Point mutations in a nanobody designed against a TusA family sulfurtransferase

The target is a sulfurtransferase TusA family protein from the Terrabacteria group.

Target sequence: MDSQSEIQQQQKSDAQIDLRGTPCPINFVKTKLYLEKMMPGEILEVWLDPGEPIEQVPDSLIVEGYQIEEIKDQSEYFVLKVRCPEMVA

Starting nanobody, numbered sequentially along the chain: EVQLVESGGGLVQPGGSLRLSCAASGFSFEIYAMSWVRQAPGKGLEWVATIQPVTESTDYVDSVKGRFTISRDNAKKSLYLQMNSLRAEDTAVYYCAKVRSYDYEIISRGQGTLVTVSS

In silico complex, binder last:
């Protein structure tokens, strides 16, 4: 009786970075640089501050063609999950 | 390319201590979870310990809790295992591994370093 919970939990990060305290656009640039070095299909978990970081970084990644898998509100910060694409632009 | 180079193994008496090191290169060390796994002679791989990249939270197999300490230095791209109160059953080749954060599945591992605990 754990299949659906396990599947949702397996939408999990392969790698993680904490970008709280890092302002825009540096947080976006760092996220993109890590994604470019990761294996296709891997998910990067990014921790972001409320406000401009969570409002702008996901949108900027979407414009660049990345897939946003999940955004979780952790009260004092946000967890963004981004999938590394199969092809690099 | 990913390179993981273990060192610090050797022969030690029961109750002794060793410190293993792992030098990492060729990947973004600081964003991946890292594990130590070991293989006793004639046995399969056994997971020993994992340290997470962001929180640096640690997890250990029950048989080493209180005796072994995993740590990392992201600036030096290095992983460590402090092994205290060693027992004969700790005899194994120890491998440093780059793993997935969520299930500790091995992505890459090194050549290993032999630890022998014997009177």

All structures and effects on binding described here are a model's predictions, plausible but not measured.

The first trial makes I31M in CDR1 of the starting design, the initial template. The binder's Ile31 lies against target Ala15, Ile17, Tyr34 and Met38, and shares a backbone hydrogen bond with target Gln16. Predicted affinity falls sharply. The variant has no reliable placement on the target, which suggests that a long, flexible methionine fits this hydrophobic patch less well than a compact, branched isoleucine.

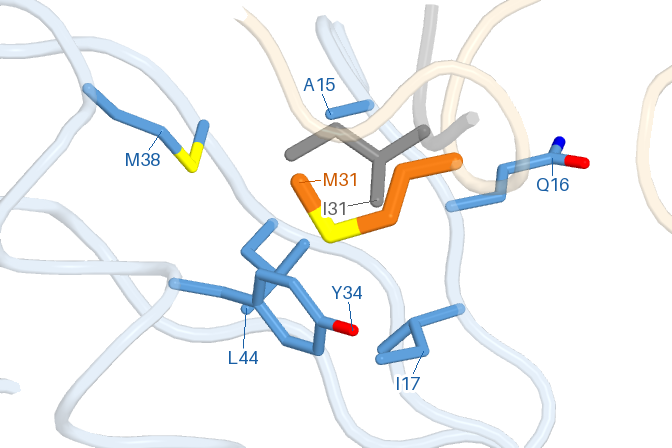
I31M, with the old side chain in gray, the new one in orange and target residues, including Ile17, Tyr34 and Met38, in blue. Throughout, dashed lines are the polar contacts of just the one model drawn; the discussion ignores those that don't recur across predictions.

Trial 2 makes V54K in CDR2, where the valine touches target Gln16, Ile17, Asp18 and Trp47. The calculation strongly disfavors the mutation and settles on no clear binding mode. Although lysine could in principle pair with Asp18, a long, charged side chain probably cannot replace close nonpolar packing against these strands.

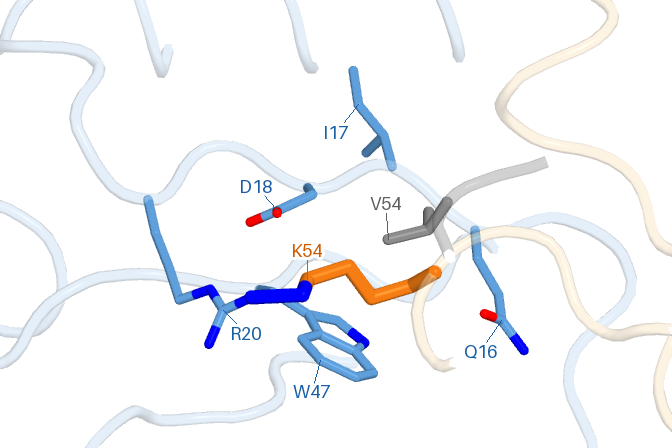
V54K beside target Gln16, Ile17, Asp18, Arg20 and Trp47.

In trial 3, E30S replaces a CDR1 glutamate that rests against target Tyr34 and hydrogen-bonds to it. The variant is expected to be a much weaker binder. Its position on the target becomes uncertain, perhaps because serine is too short to reach the tyrosine.

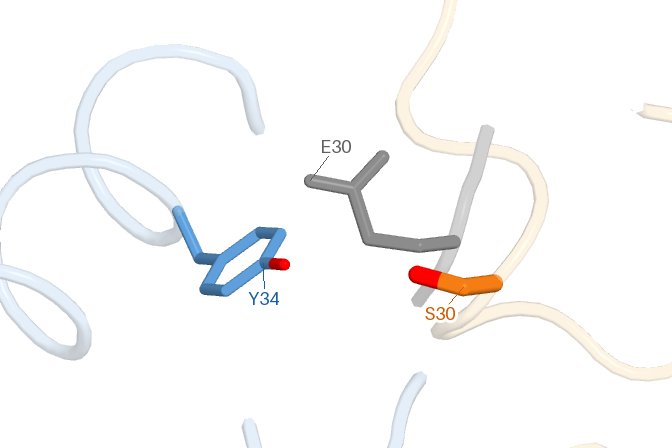
E30S beside target Tyr34.

Trial 4, S28T, adds a methyl group to another CDR1 residue in contact with target Tyr34. This is expected to reduce affinity. Thr28 still touches the tyrosine, but the binder's Glu30 loses both its packing and its hydrogen bond there, a loss that may account for the result.

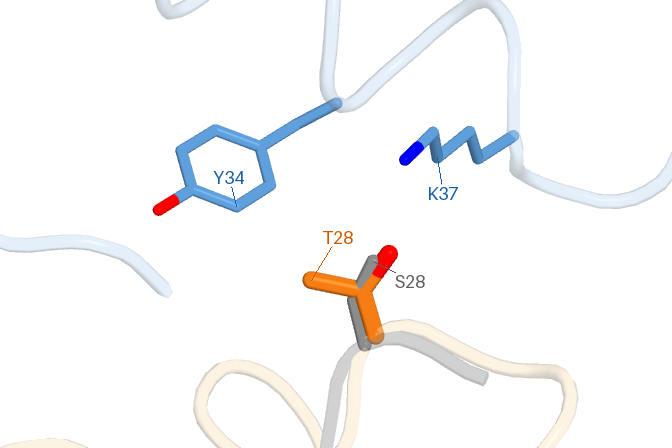
S28T near target Tyr34 and Lys37.

Trial 5 makes S28P, replacing the same serine next to target Tyr34. Predicted affinity rises, and this variant becomes the template. Pro28 keeps the Tyr34 contact and also reaches target Lys37. Its ring probably offers more nonpolar surface to the target helix, and it may stiffen CDR1 as well.

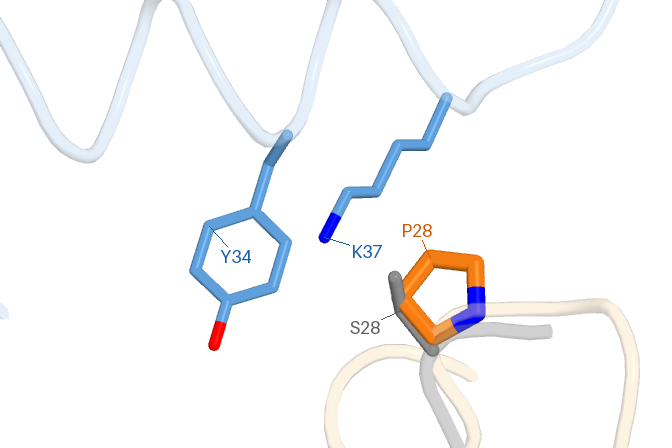
S28P near target Tyr34 and Lys37.

Trial 6 makes Y32L in CDR1. In the template, Tyr32 contacts target Asp14, Ala15 and Glu42 and hydrogen-bonds to Glu42. The mutation is predicted to impair binding severely, and no well-defined complex emerges. Leucine has neither the flat ring nor the hydroxyl, so it is probably a poor partner for this acidic part of the site.

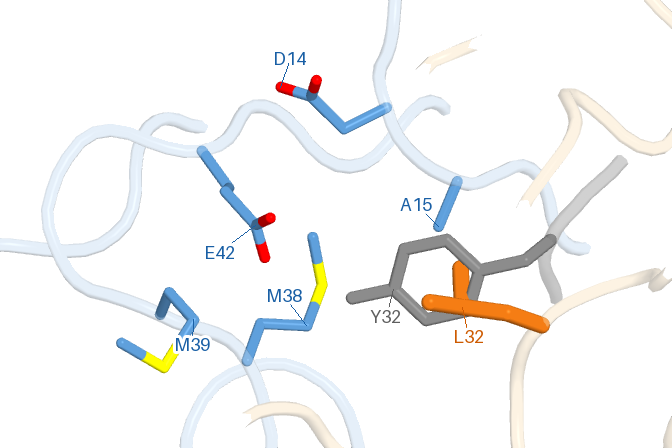
Y32L with target Asp14, Ala15 and Glu42.

Trial 7, I31L, puts an isomer in place of the isoleucine that sits among target Ala15, Ile17, Tyr34 and Met38. The calculation disfavors it. Leu31 preserves the backbone hydrogen bond to target Gln16 and most of the packing, but loses Met38. The patch therefore seems sensitive to where the side chain branches.

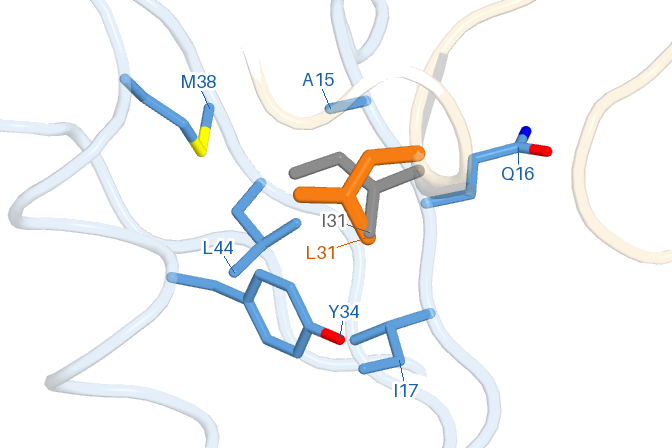
I31L with target Ala15, Gln16, Ile17, Tyr34 and Met38.

In trial 8, Y32H places a smaller polar ring where tyrosine touches target Asp14 and Ala15 and bonds to Glu42. Predicted affinity drops steeply, and the binder cannot be placed with confidence. Histidine can donate a hydrogen bond, but it presumably lacks the reach and geometry of tyrosine.

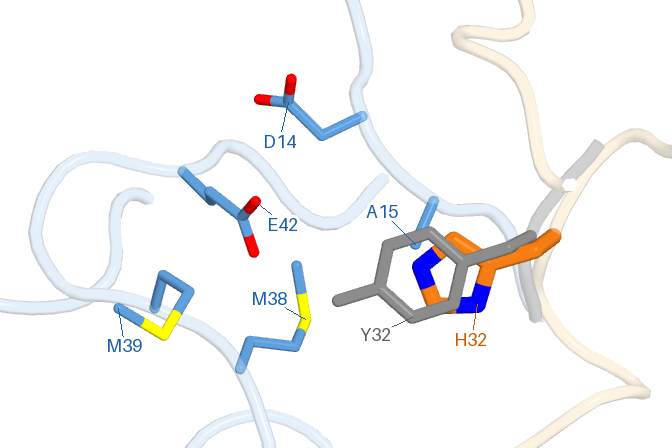
Y32H with target Asp14, Ala15 and Glu42.

Trial 9, F29A, removes the ring of a CDR1 phenylalanine that has no consistent contact with the target. The mutation is expected to enhance affinity, and it joins Pro28 in the template. Ala29 makes no consistent contact either, but the binder's Ser101, in CDR3, gains a hydrogen bond to the backbone of target Ser13. The effect appears indirect, possibly a small change in how the loops settle; the contacts do not show how it arises.

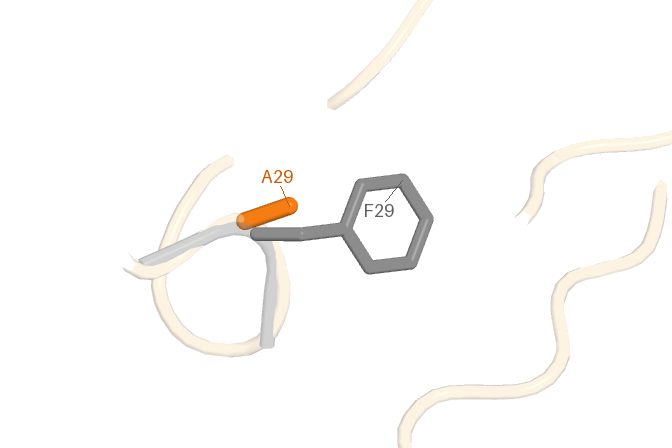
F29A in the binder, with no target residue near enough to be drawn.

Trial 10 makes P28W, putting a large aromatic residue where proline meets target Tyr34 and Lys37. The variant is expected to be a weaker binder. Trp28 nevertheless retains both contacts and adds a hydrogen bond to the backbone of target Leu33, so the contacts do not explain the outcome. Losing proline's restraint on the loop is one possible cause.

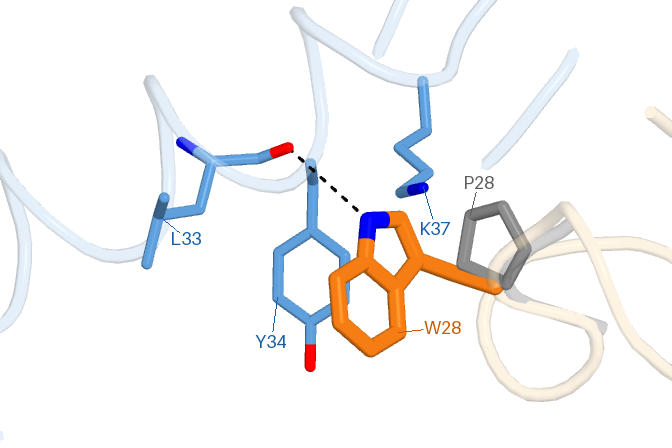
P28W near target Leu33, Tyr34 and Lys37.

Trial 11, I31F, enlarges the residue packed against target Ala15, Ile17, Tyr34 and Met38. It is predicted to impair binding greatly. No dependable bound arrangement is found, and the rigid phenyl ring is likely too bulky for the space that isoleucine fills.

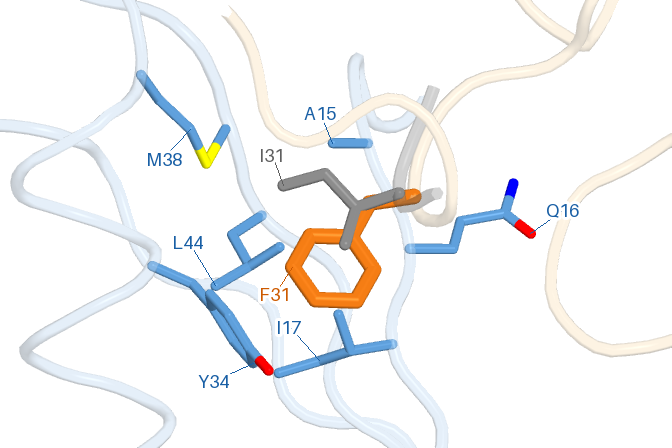
I31F with target Ala15, Ile17, Tyr34, Met38 and Leu44.

In trial 12, I31Q presents an amide to the same group of target side chains. The calculation heavily disfavors this mutation and leaves the binding mode unresolved. Burying a polar group among mostly nonpolar neighbors is probably costly, and glutamine also lacks the shape of isoleucine.

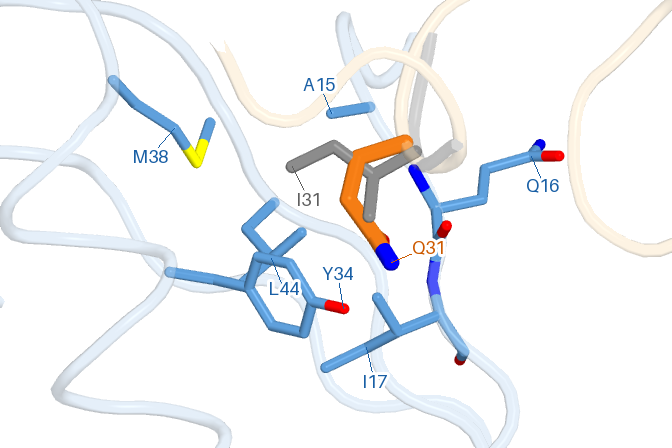
I31Q, overlaid on the template's pose, with target Ala15, Ile17, Tyr34 and Met38.

Trial 13 repeats I31L on the template that now carries Ala29, in which Ile31 still touches target Ala15, Ile17, Tyr34 and Met38. Predicted affinity falls by a large margin. Leu31 again keeps the backbone bond to target Gln16 and loses Met38, and this time the binder shifts on the target. Its Arg100 gains a salt bridge to target Asp14, while its Ser101 loses the bond to target Ser13. The larger penalty may reflect disruption of the arrangement that came with F29A.

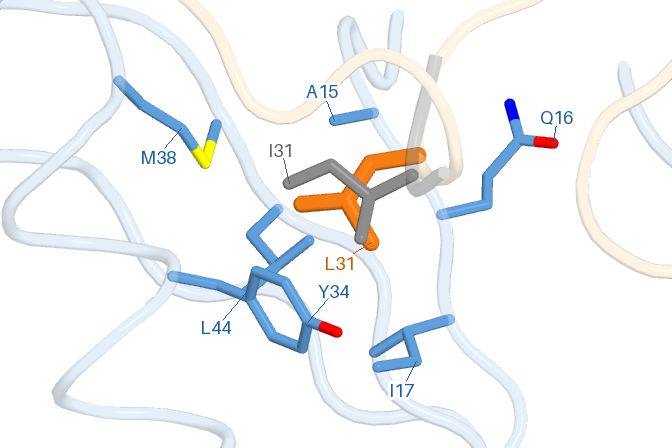
I31L in the Ala29 template, with target Ala15, Gln16, Ile17, Tyr34 and Met38.

Trial 14 makes Y102N in CDR3, where the tyrosine leans on target Lys12. Predicted affinity is essentially unchanged, and the template keeps Tyr102. Asn102 only grazes target Gln11, Lys12 and Ser13, while the binder's Arg100 forms a salt bridge with target Asp14. Either the tyrosine contributes little, or the salt bridge offsets its loss.

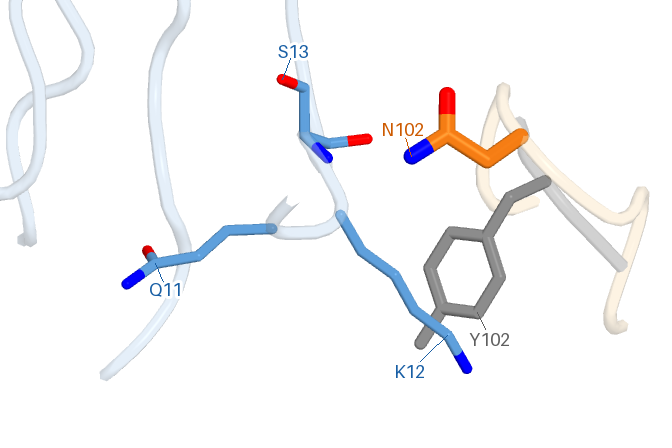
Y102N near target Gln11, Lys12 and Ser13.

Trial 15 makes V54P at the CDR2 valine that contacts target Gln16, Ile17, Asp18 and Trp47. The mutation is predicted to improve binding and is carried into the template. Pro54 stays against Ile17, Asp18 and Trp47 but no longer touches Gln16. With no new partner at this position, the benefit may come from a good fit of the ring on Trp47, or from a stiffer loop next to the binder's Pro53.

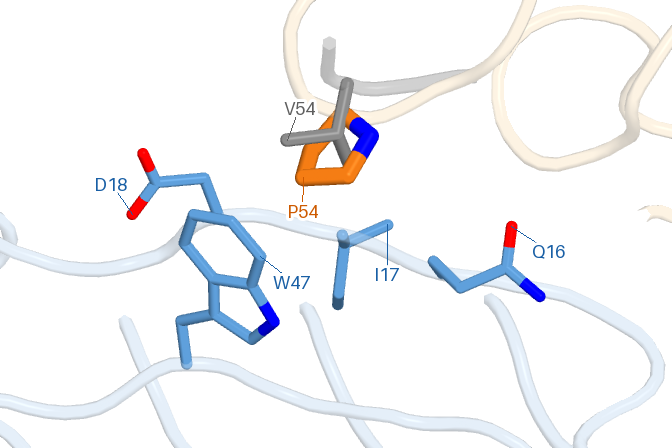
V54P beside target Gln16, Ile17, Asp18 and Trp47.

Trial 16, P28M, exchanges the proline lying on target Tyr34 and Lys37 for methionine. This is expected to reduce affinity, so the proline stays. Met28 touches the same residues, but the binder's Glu30 loses its hydrogen bond and packing with Tyr34, as it does with threonine at position 28. This position may therefore matter partly through how it sets up Glu30.

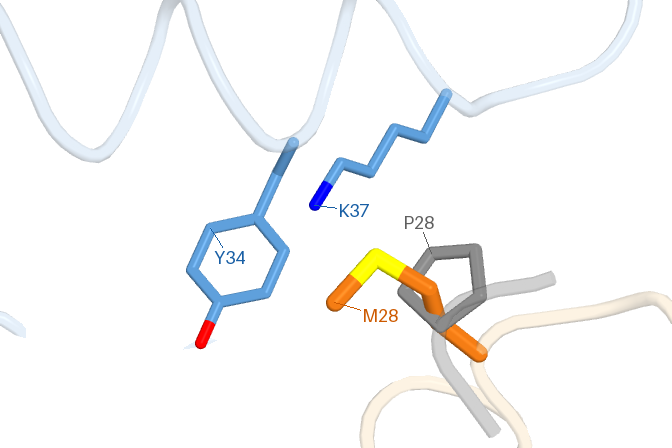
P28M near target Tyr34 and Lys37.

The best design combines S28P, F29A and V54P. Its interface is modelled with confidence, and it is expected to be a much stronger binder than the starting nanobody.

Final sequence: EVQLVESGGGLVQPGGSLRLSCAASGFPAEIYAMSWVRQAPGKGLEWVATIQPPTESTDYVDSVKGRFTISRDNAKKSLYLQMNSLRAEDTAVYYCAKVRSYDYEIISRGQGTLVTVSS

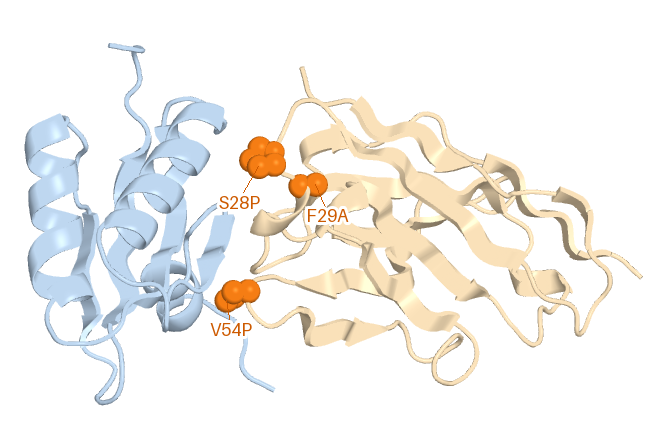
The final complex, with the target in pale blue, the binder in pale orange and the side chains that differ from the start as orange spheres.

Against this target, the predictions favor an interface carried mainly by CDR1 and CDR2. Binder position 31 calls for isoleucine, which pairs with the backbone of target Gln16 and fills the patch formed by Ala15, Ile17, Tyr34 and Met38. Methionine, phenylalanine, glutamine and even leucine are disfavored there. On either side, the calculation prefers side chains long enough to hydrogen-bond across the interface: Glu30 to target Tyr34, and Tyr32 to target Glu42. Serine at 30 and leucine or histidine at 32 carry large predicted penalties.

Compact, rigid prolines are favored at binder position 28, against target Tyr34 and Lys37, and at position 54, against target Ile17, Asp18 and Trp47. The predictions argue against threonine, tryptophan or methionine at 28 and lysine at 54, and they prefer alanine to phenylalanine at 29 despite its lack of steady contact. Position 102 accepts either tyrosine or asparagine. In the final model, the binder's Pro53 and Ser101 also meet target Gln16, its Thr55 touches target Trp47, and its Lys98 forms a salt bridge with target Glu42, although no trial tests these residues. Overall, the predictions favor keeping Glu30, Ile31 and Tyr32 intact and supporting them with small or rigid residues at positions 28, 29 and 54.